The target is EthD, a bacterial ethyl tert-butyl ether degradation protein.

Target sequence: MHQMMVVCVGDETHRFDRNYYTHTHLPLALACWQDYGLISAEAFYPASDRSGWLSIGVYTFACQQDVNWALESEQTKRVMADVVHFTDATTVIRSHFIPF

Starting minibinder: SEALEKAIREIMEVIRQSIQVMLSFLRQALELFRKELEKNGGKYAKEIAEKIARMIREILQVMIYYMLRQIRQILERFVEEVKRN

Co-folded model of the target and the binder:
């Protein structure tokens, strides 16, 4: 199994709707990417508002090639279009396994 | 034993993949630090560094949690495999 970790970077000046992210956005991502090998998606949030990040989404795929395949798919347009519904933050870090 | 050797190889692969994910994150976090310094003309460097370091620590804690969870799952499967023998 291979994971993509998506960090939304921000602070208290940004809007971040944790309920929407967990209960609407992640299920949307699962629906959009299930045919591209996505198995699960989980959210984590900082314990304090001084952490410098708003959320981390952990997306677990069956294999490494599925991560790139999903990100390049037309379904990614739907996932990205949903971002405005839970946050106004614009800085995102995506980290996943890179083949040598 | 063959079952033990398989578990060790799987654990080493999890560790290798996790290190690559952590390095990718660290490179991007350090680039974010550089961009914030430039945006502010080099001002507030201590405050920016403290914020980035806290973010790095907390995100690495999540990444280590996931690595350890995967290792636990491998060890549980190894124990089950030994019991079936």
């Amino acid at each position: 199994m291979h994971q993509m970790m998506v960090v939304c970077v921000g602070d208290e000046t940004h809007r971040f709707d944790r309920n929407y992210y967990t209960h609407t956005h992640l299920p949307l991502a699962l629906a959009c990417w299930q045919d591209y090998g996505l198995i699960s998606a989980e959210a984590f949030y900082p314990a304090s508002d001084r952490s410098g990040w708003l959320s981390i989404g952990v997306y677990t795929f069956a294999c490494q090639q599925d991560v790139n395949w999903a990100l390049e798919s037309e379904q990614t347009k739907r996932v990205m279009a949903d971002v405005v519904h839970f946050t106004d933050a614009t800085t995102v870090i995506r980290s996943h396994f890179i083949p040598f | 034993s063959e079952a033990l050797e398989k578990a060790i190889r799987e654990i080493m692969e999890v560790i290798r993949q996790s290190i690559q994910v952590m390095l990718s994150f660290l490179r991007q976090a350090l680039e974010l630090f550089r961009k914030e310094l430039e945006k502010n003309g080099g001002k507030y460097a201590k405050e920016i560094a403290e914020k980035i370091a806290r973010m790095i620590r907390e995100i690495l804690q999540v990444m280590i949690y996931y690595m350890l969870r995967q290792i636990r799952q491998i060890l549980e499967r190894f124990v089950e495999e030994v019991k079936r023998n």

Every structure and outcome here comes from computational prediction, with nothing measured at the bench.

The first step is Gln70Arg, in the binder's second helix, and predicted binding is much weaker. The glutamine only grazes the target's Met1 and Gln3, while the arginine lies against target Phe100. Contacts shift on the binder's first helix too: Gln17 and Gln20 leave target Phe97, and Val21 leaves target Ser95. The cost may come from this wider rearrangement. The starting design remains the incumbent, the best so far and the base for the next change.

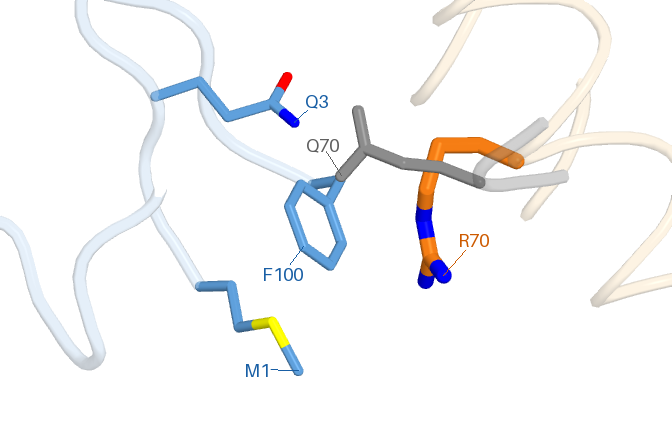
Gln70Arg with target Met1, Gln3 and Phe100, showing the old side chain in gray, the new one in orange and the target's residues in blue. Throughout, dashed lines are the polar contacts of just the one model drawn; only those that persist from model to model count as bonds in the text.

Met63Gln, near the middle of the second helix, leaves predicted affinity about the same. Methionine and glutamine both rest against the target's Met5. They are similar in length and flexibility, which may be why the polar side chain can stand in for the greasy one. With no clear gain, the incumbent keeps its methionine.

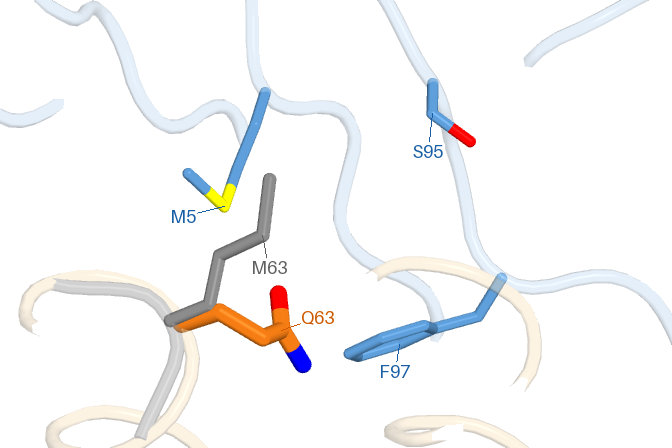
Met63Gln with the target's Met5, Ser95 and Phe97.

With Arg69Lys, also in the second helix, predicted affinity falls. The arginine forms a salt bridge with the target's Glu42, whereas the lysine finds no lasting partner. Both are positively charged, so arginine's longer reach and broad hydrogen-bonding tip probably make the difference. Arg69 stays.

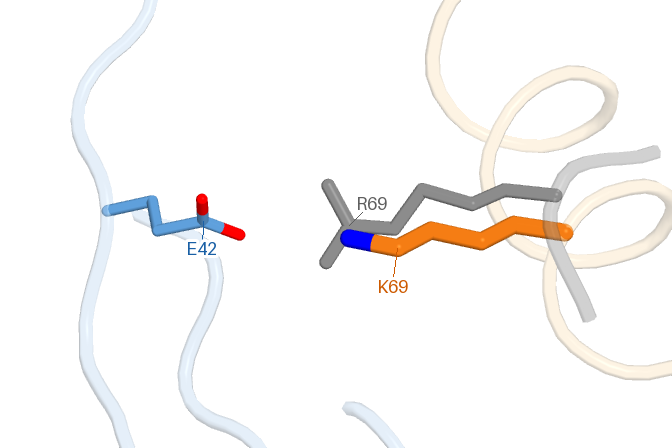
Arg69Lys beside target Glu42.

Ile59Lys makes predicted binding far weaker. The isoleucine, on the second helix, nestles among the target's Val7, Trp53 and Ile56. With lysine there, the binder cannot be placed reliably, so there are no new contacts to read. Burying a charge in such a hydrophobic patch is the likely problem.

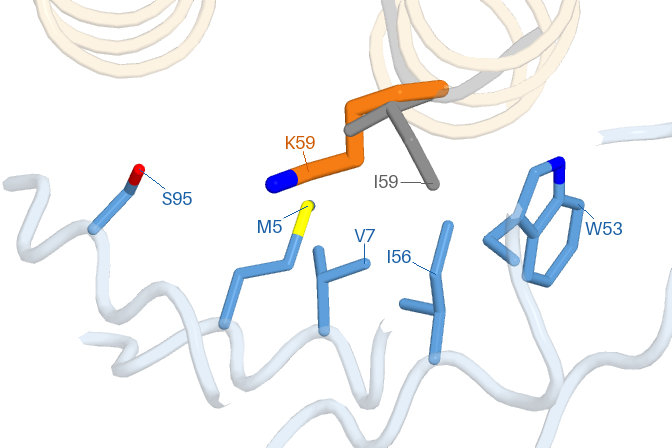
Ile59Lys with target Met5, Val7, Trp53, Ile56 and Ser95.

Tyr66Gly, further along the same helix, is predicted to be very harmful. The tyrosine spreads across target Gln3, Met5, Glu42, Phe44 and Val58 and hydrogen bonds to Glu42, while the glycine variant has no dependable bound arrangement. Glycine removes the whole side chain and is a poor helix former, and either could contribute.

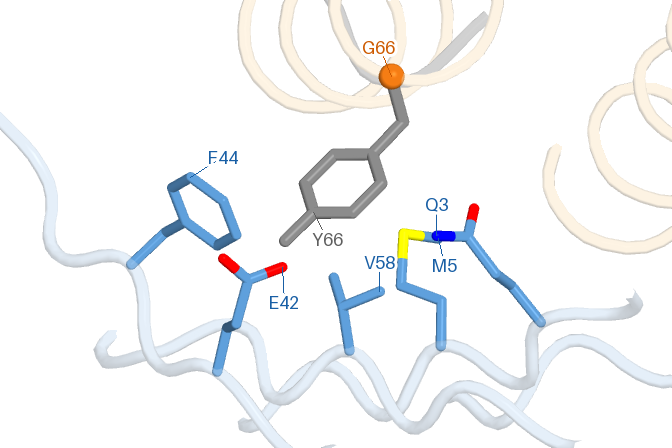
Tyr66Gly with target Gln3, Met5, Glu42, Phe44 and Val58.

On the first helix, Val21Ile gives stronger predicted binding. The valine touches the target's Ser95, His96 and Phe97. Isoleucine keeps Ser95 and His96, gives up Phe97 and reaches Gln3 and Met5 on another target strand. Elsewhere, binder Gln70 gains a hydrogen bond to target Gln3. One extra carbon seems to let the side chain at 21 span the strands more fully, and the variant becomes the incumbent.

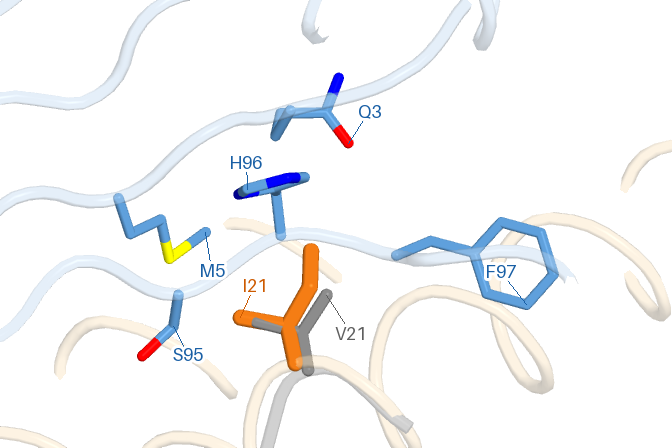
Val21Ile with target Gln3, Met5, Ser95, His96 and Phe97.

After Glu58Thr, in the second helix, predicted affinity is much lower. The glutamate lies against the target's Ser51 and Trp53 and hydrogen bonds to both. Threonine holds only Trp53, and the first helix loses some contact with target Phe97 and Gln3. Threonine is probably too short to secure the target loop that carries Ser51, and the glutamate remains.

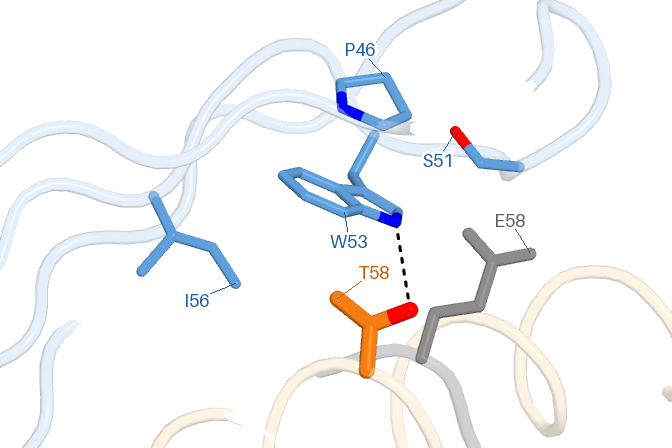
Glu58Thr with target Pro46, Ser51, Trp53 and Ile56.

The next step is Phe25Trp, on the first helix, and predicted affinity falls steeply. Either ring touches target Val7 and Ile93, but with tryptophan a backbone hydrogen bond to target Ser95 disappears. Binder Ile21 also loses the target's Met5, Ser95 and His96. The larger ring may prop this part of the helix away from the sheet.

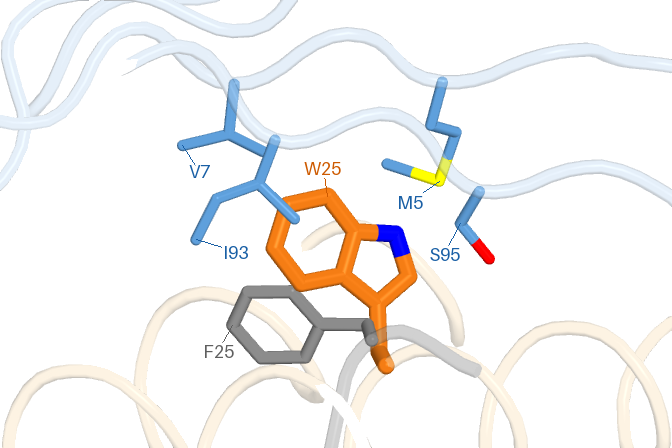
Phe25Trp with target Met5, Val7, Ile93 and Ser95.

With Ile59Val, predicted affinity rises. Valine meets the same target residues as isoleucine: Val7, Trp53 and Ile56. Binder Val62 now reaches Trp53 too, although binder Tyr66 loses its hydrogen bond to target Glu42. A smaller side chain that is still hydrophobic may let the second helix settle more snugly. Val59 joins Ile21 in the incumbent.

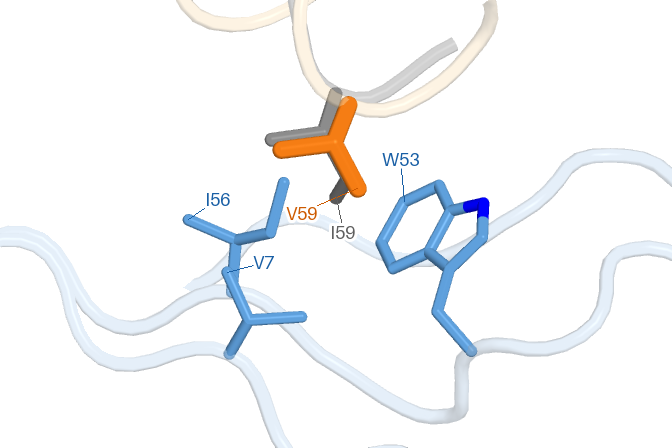
Ile59Val with target Val7, Trp53 and Ile56.

Ile21Gln leaves predicted binding much weaker. Like isoleucine, glutamine touches target Met5, Ser95 and His96, and it adds hydrogen bonds to the target backbone at Gln3 and Ser95. A polar group must shed water to enter an interface, and these bonds may not repay that cost. The isoleucine is kept.

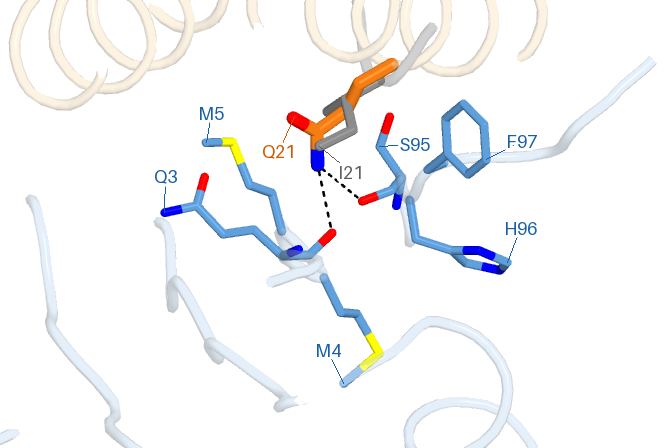
Ile21Gln with target Gln3, Met4, Met5, Ser95, His96 and Phe97.

One helical turn along, Ser24Lys is predicted to be strongly harmful. The serine sits against target Ser95, and lysine keeps that contact while adding a hydrogen bond to target His96. The contacts do not explain the loss, though a long, charged side chain may be awkward to accommodate here.

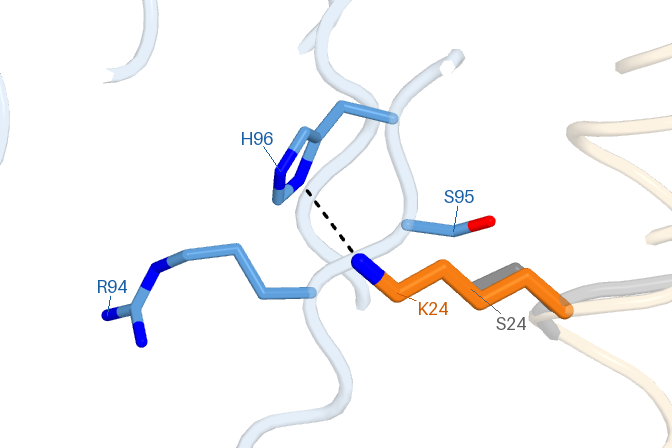
Ser24Lys with target Arg94, Ser95 and His96.

Tyr66Val and Gln70Arg come together, and predicted affinity is higher. Valine retains the tyrosine's hydrophobic partners, target Met5, Phe44 and Val58, but gives up target Gln3 and a hydrogen bond to target Thr60. Where binder Gln70 hydrogen bonds to target Gln3, the arginine leans against it and bonds to the backbone of target Met1.

Gln70Arg alone is predicted to be very harmful in the starting design, so its surroundings appear to matter. Removing the tyrosine ring may open a path for the arginine, but binder positions 21 and 59 also differ by now, and neither change can take the credit alone. Both enter the incumbent.

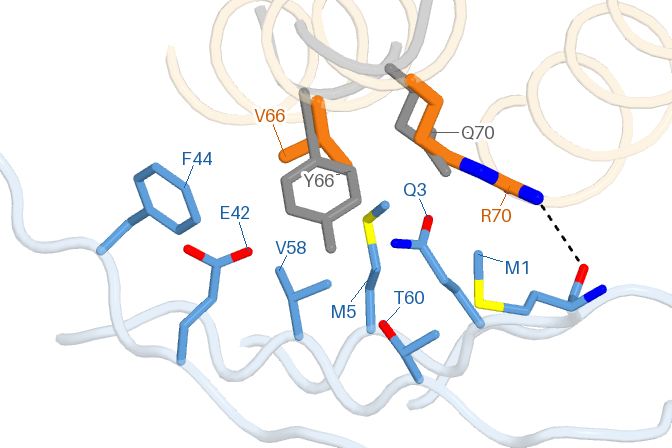
Tyr66Val and Gln70Arg with target Met1, Gln3, Met5, Glu42, Phe44, Val58 and Thr60.

Pairing Arg16Phe with Ala29Tyr on the first helix makes predicted binding weaker. Phenylalanine touches target Phe97 just as arginine does, and tyrosine presses against target Ile93, which alanine only brushes. Meanwhile binder Leu32, Arg54 and Val66 lose target Thr91, Ser51 and Met5, respectively. Added bulk may shift the binder, but the two changes cannot be separated, and neither is kept.

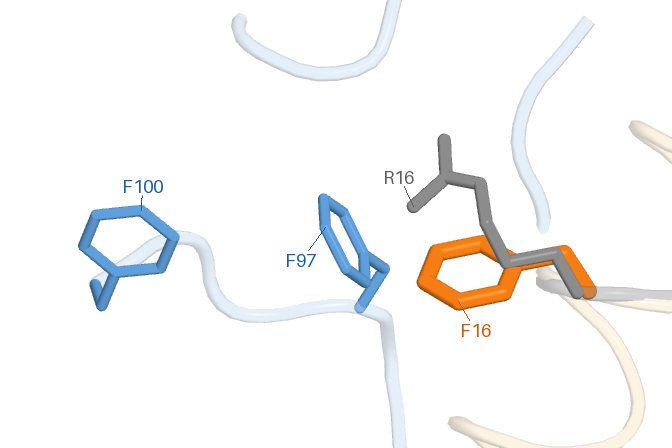
Arg16Phe with target Phe97 and Phe100.

With Ala29Phe alone, predicted affinity falls sharply. The ring makes fuller contact with target Ile93, but binder Arg16 loses target Phe97, and binder Ile21 loses target Gln3 and His96. This suggests that a large residue at 29 acts as a wedge, gaining locally at the expense of the rest of the helix.

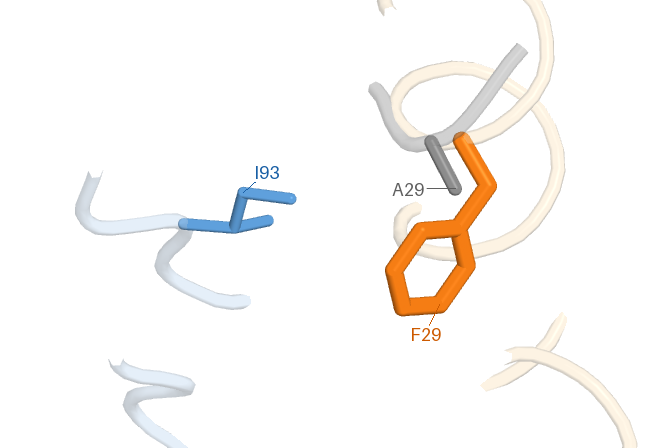
Ala29Phe beside target Ile93.

Gln28Met and Val62Arg, one on each helix, give far lower predicted affinity. In the incumbent, Gln28 touches target Ile93 and hydrogen bonds to the backbone of target Arg94, while Val62 sits among target Phe44, Trp53 and Ile56. The variant has no trustworthy placement. Methionine cannot make glutamine's bond, and arginine brings charge to a greasy patch, so either could be responsible.

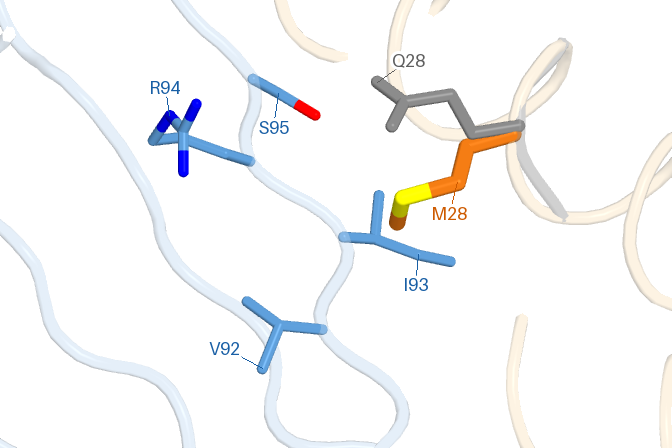
Gln28Met, with the variant laid onto the earlier design's pose, near target Val92, Ile93, Arg94 and Ser95.

Ala29Ser is predicted to be harmless. Serine, like alanine, only skims target Ile93, which fits the idea that small size is what counts here. It offers no clear advantage, and alanine stays.

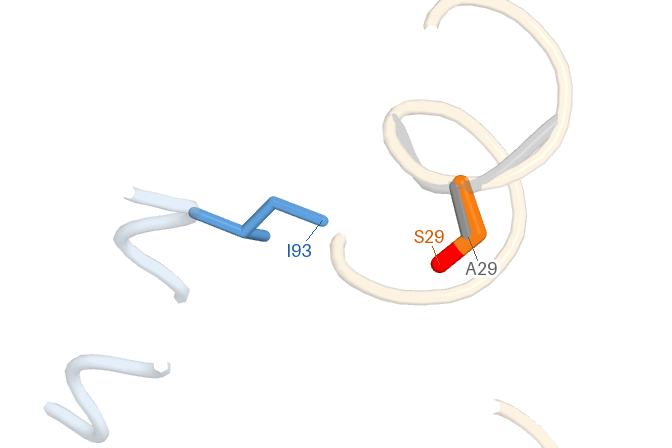
Ala29Ser beside target Ile93.

Gln20Phe with Met63Phe leaves predicted binding essentially unchanged. Binder position 20 extends from target Phe97 to His96 and Ile98, and position 63 from target Met5 to Val7 and Ile56. However, binder Ile21, Ser24 and Arg54 lose target Gln3, Ser95 and Ser51, respectively. The gains and losses may cancel, and the incumbent stands.

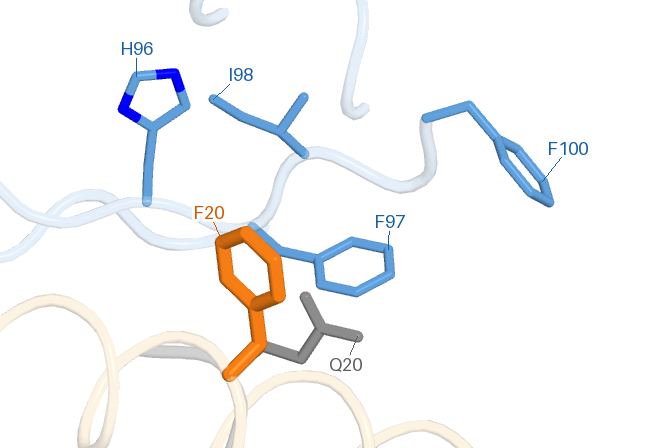
Gln20Phe with target His96, Phe97, Ile98 and Phe100.

With Ser24Asn, predicted affinity holds about level. Asparagine rests against target Ser95 as serine does. Set beside the lysine result, this suggests that the position accepts compact, neutral side chains. Serine is retained.

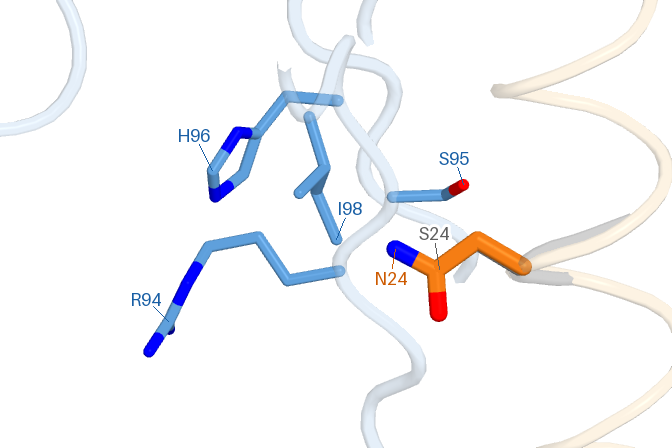
Ser24Asn with target Arg94, Ser95, His96 and Ile98.

Lys51Gln, early in the second helix, is predicted to be neutral. The lysine forms a salt bridge with target Asp11, while glutamine makes only glancing contact with target Gly52. A salt bridge at the rim, where water competes, may be worth little. The change is not carried forward.

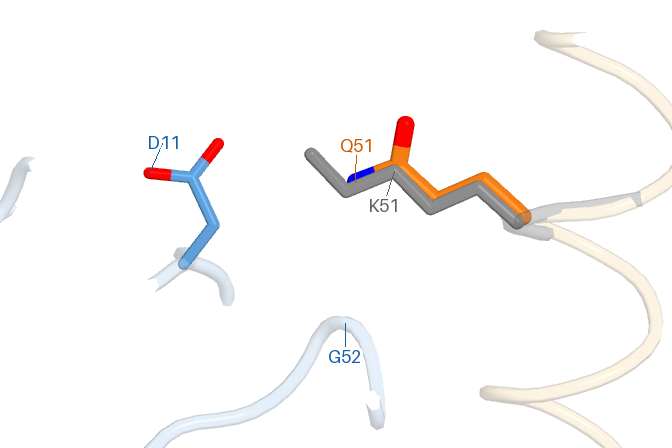
Lys51Gln with target Asp11 and Gly52.

The best design overall carries Val21Ile, Ile59Val, Tyr66Val and Gln70Arg, and its predicted binding is far stronger than the starting design's.

Final sequence: SEALEKAIREIMEVIRQSIQIMLSFLRQALELFRKELEKNGGKYAKEIAEKIARMIREVLQVMIYVMLRRIRQILERFVEEVKRN

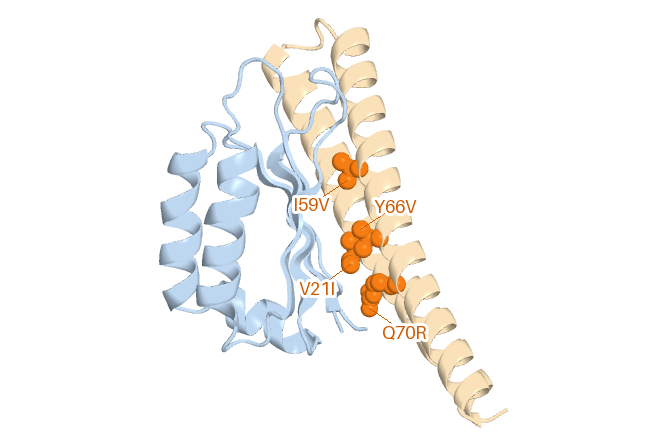
The whole final complex, with the target in pale blue, the binder in pale orange and the side chains that differ from the start as orange spheres.

Against this target, the predictions favor two helices that lay closely fitting hydrophobic side chains across the sheet. On the binder's first helix, that means isoleucine at 21 by target Met5 and Ser95, and phenylalanine at 25 over target Val7 and Ile93. On the second, it means valines at 59 and 62 by target Trp53 and Ile56, and valine at 66 when paired with arginine at 70.

Around that core, they favor polar side chains with enough reach: glutamate at binder position 58 for target Ser51 and Trp53, and arginine at 69 for target Glu42. Binder positions 24 and 29 suit compact residues, while 51 and 63 are more forgiving. The predictions argue against lysine at 24, 59 or 69, glutamine at 21, tryptophan at 25, a large ring at 29 and glycine at 66. They reward fit across both helices more than extra contact at any one spot.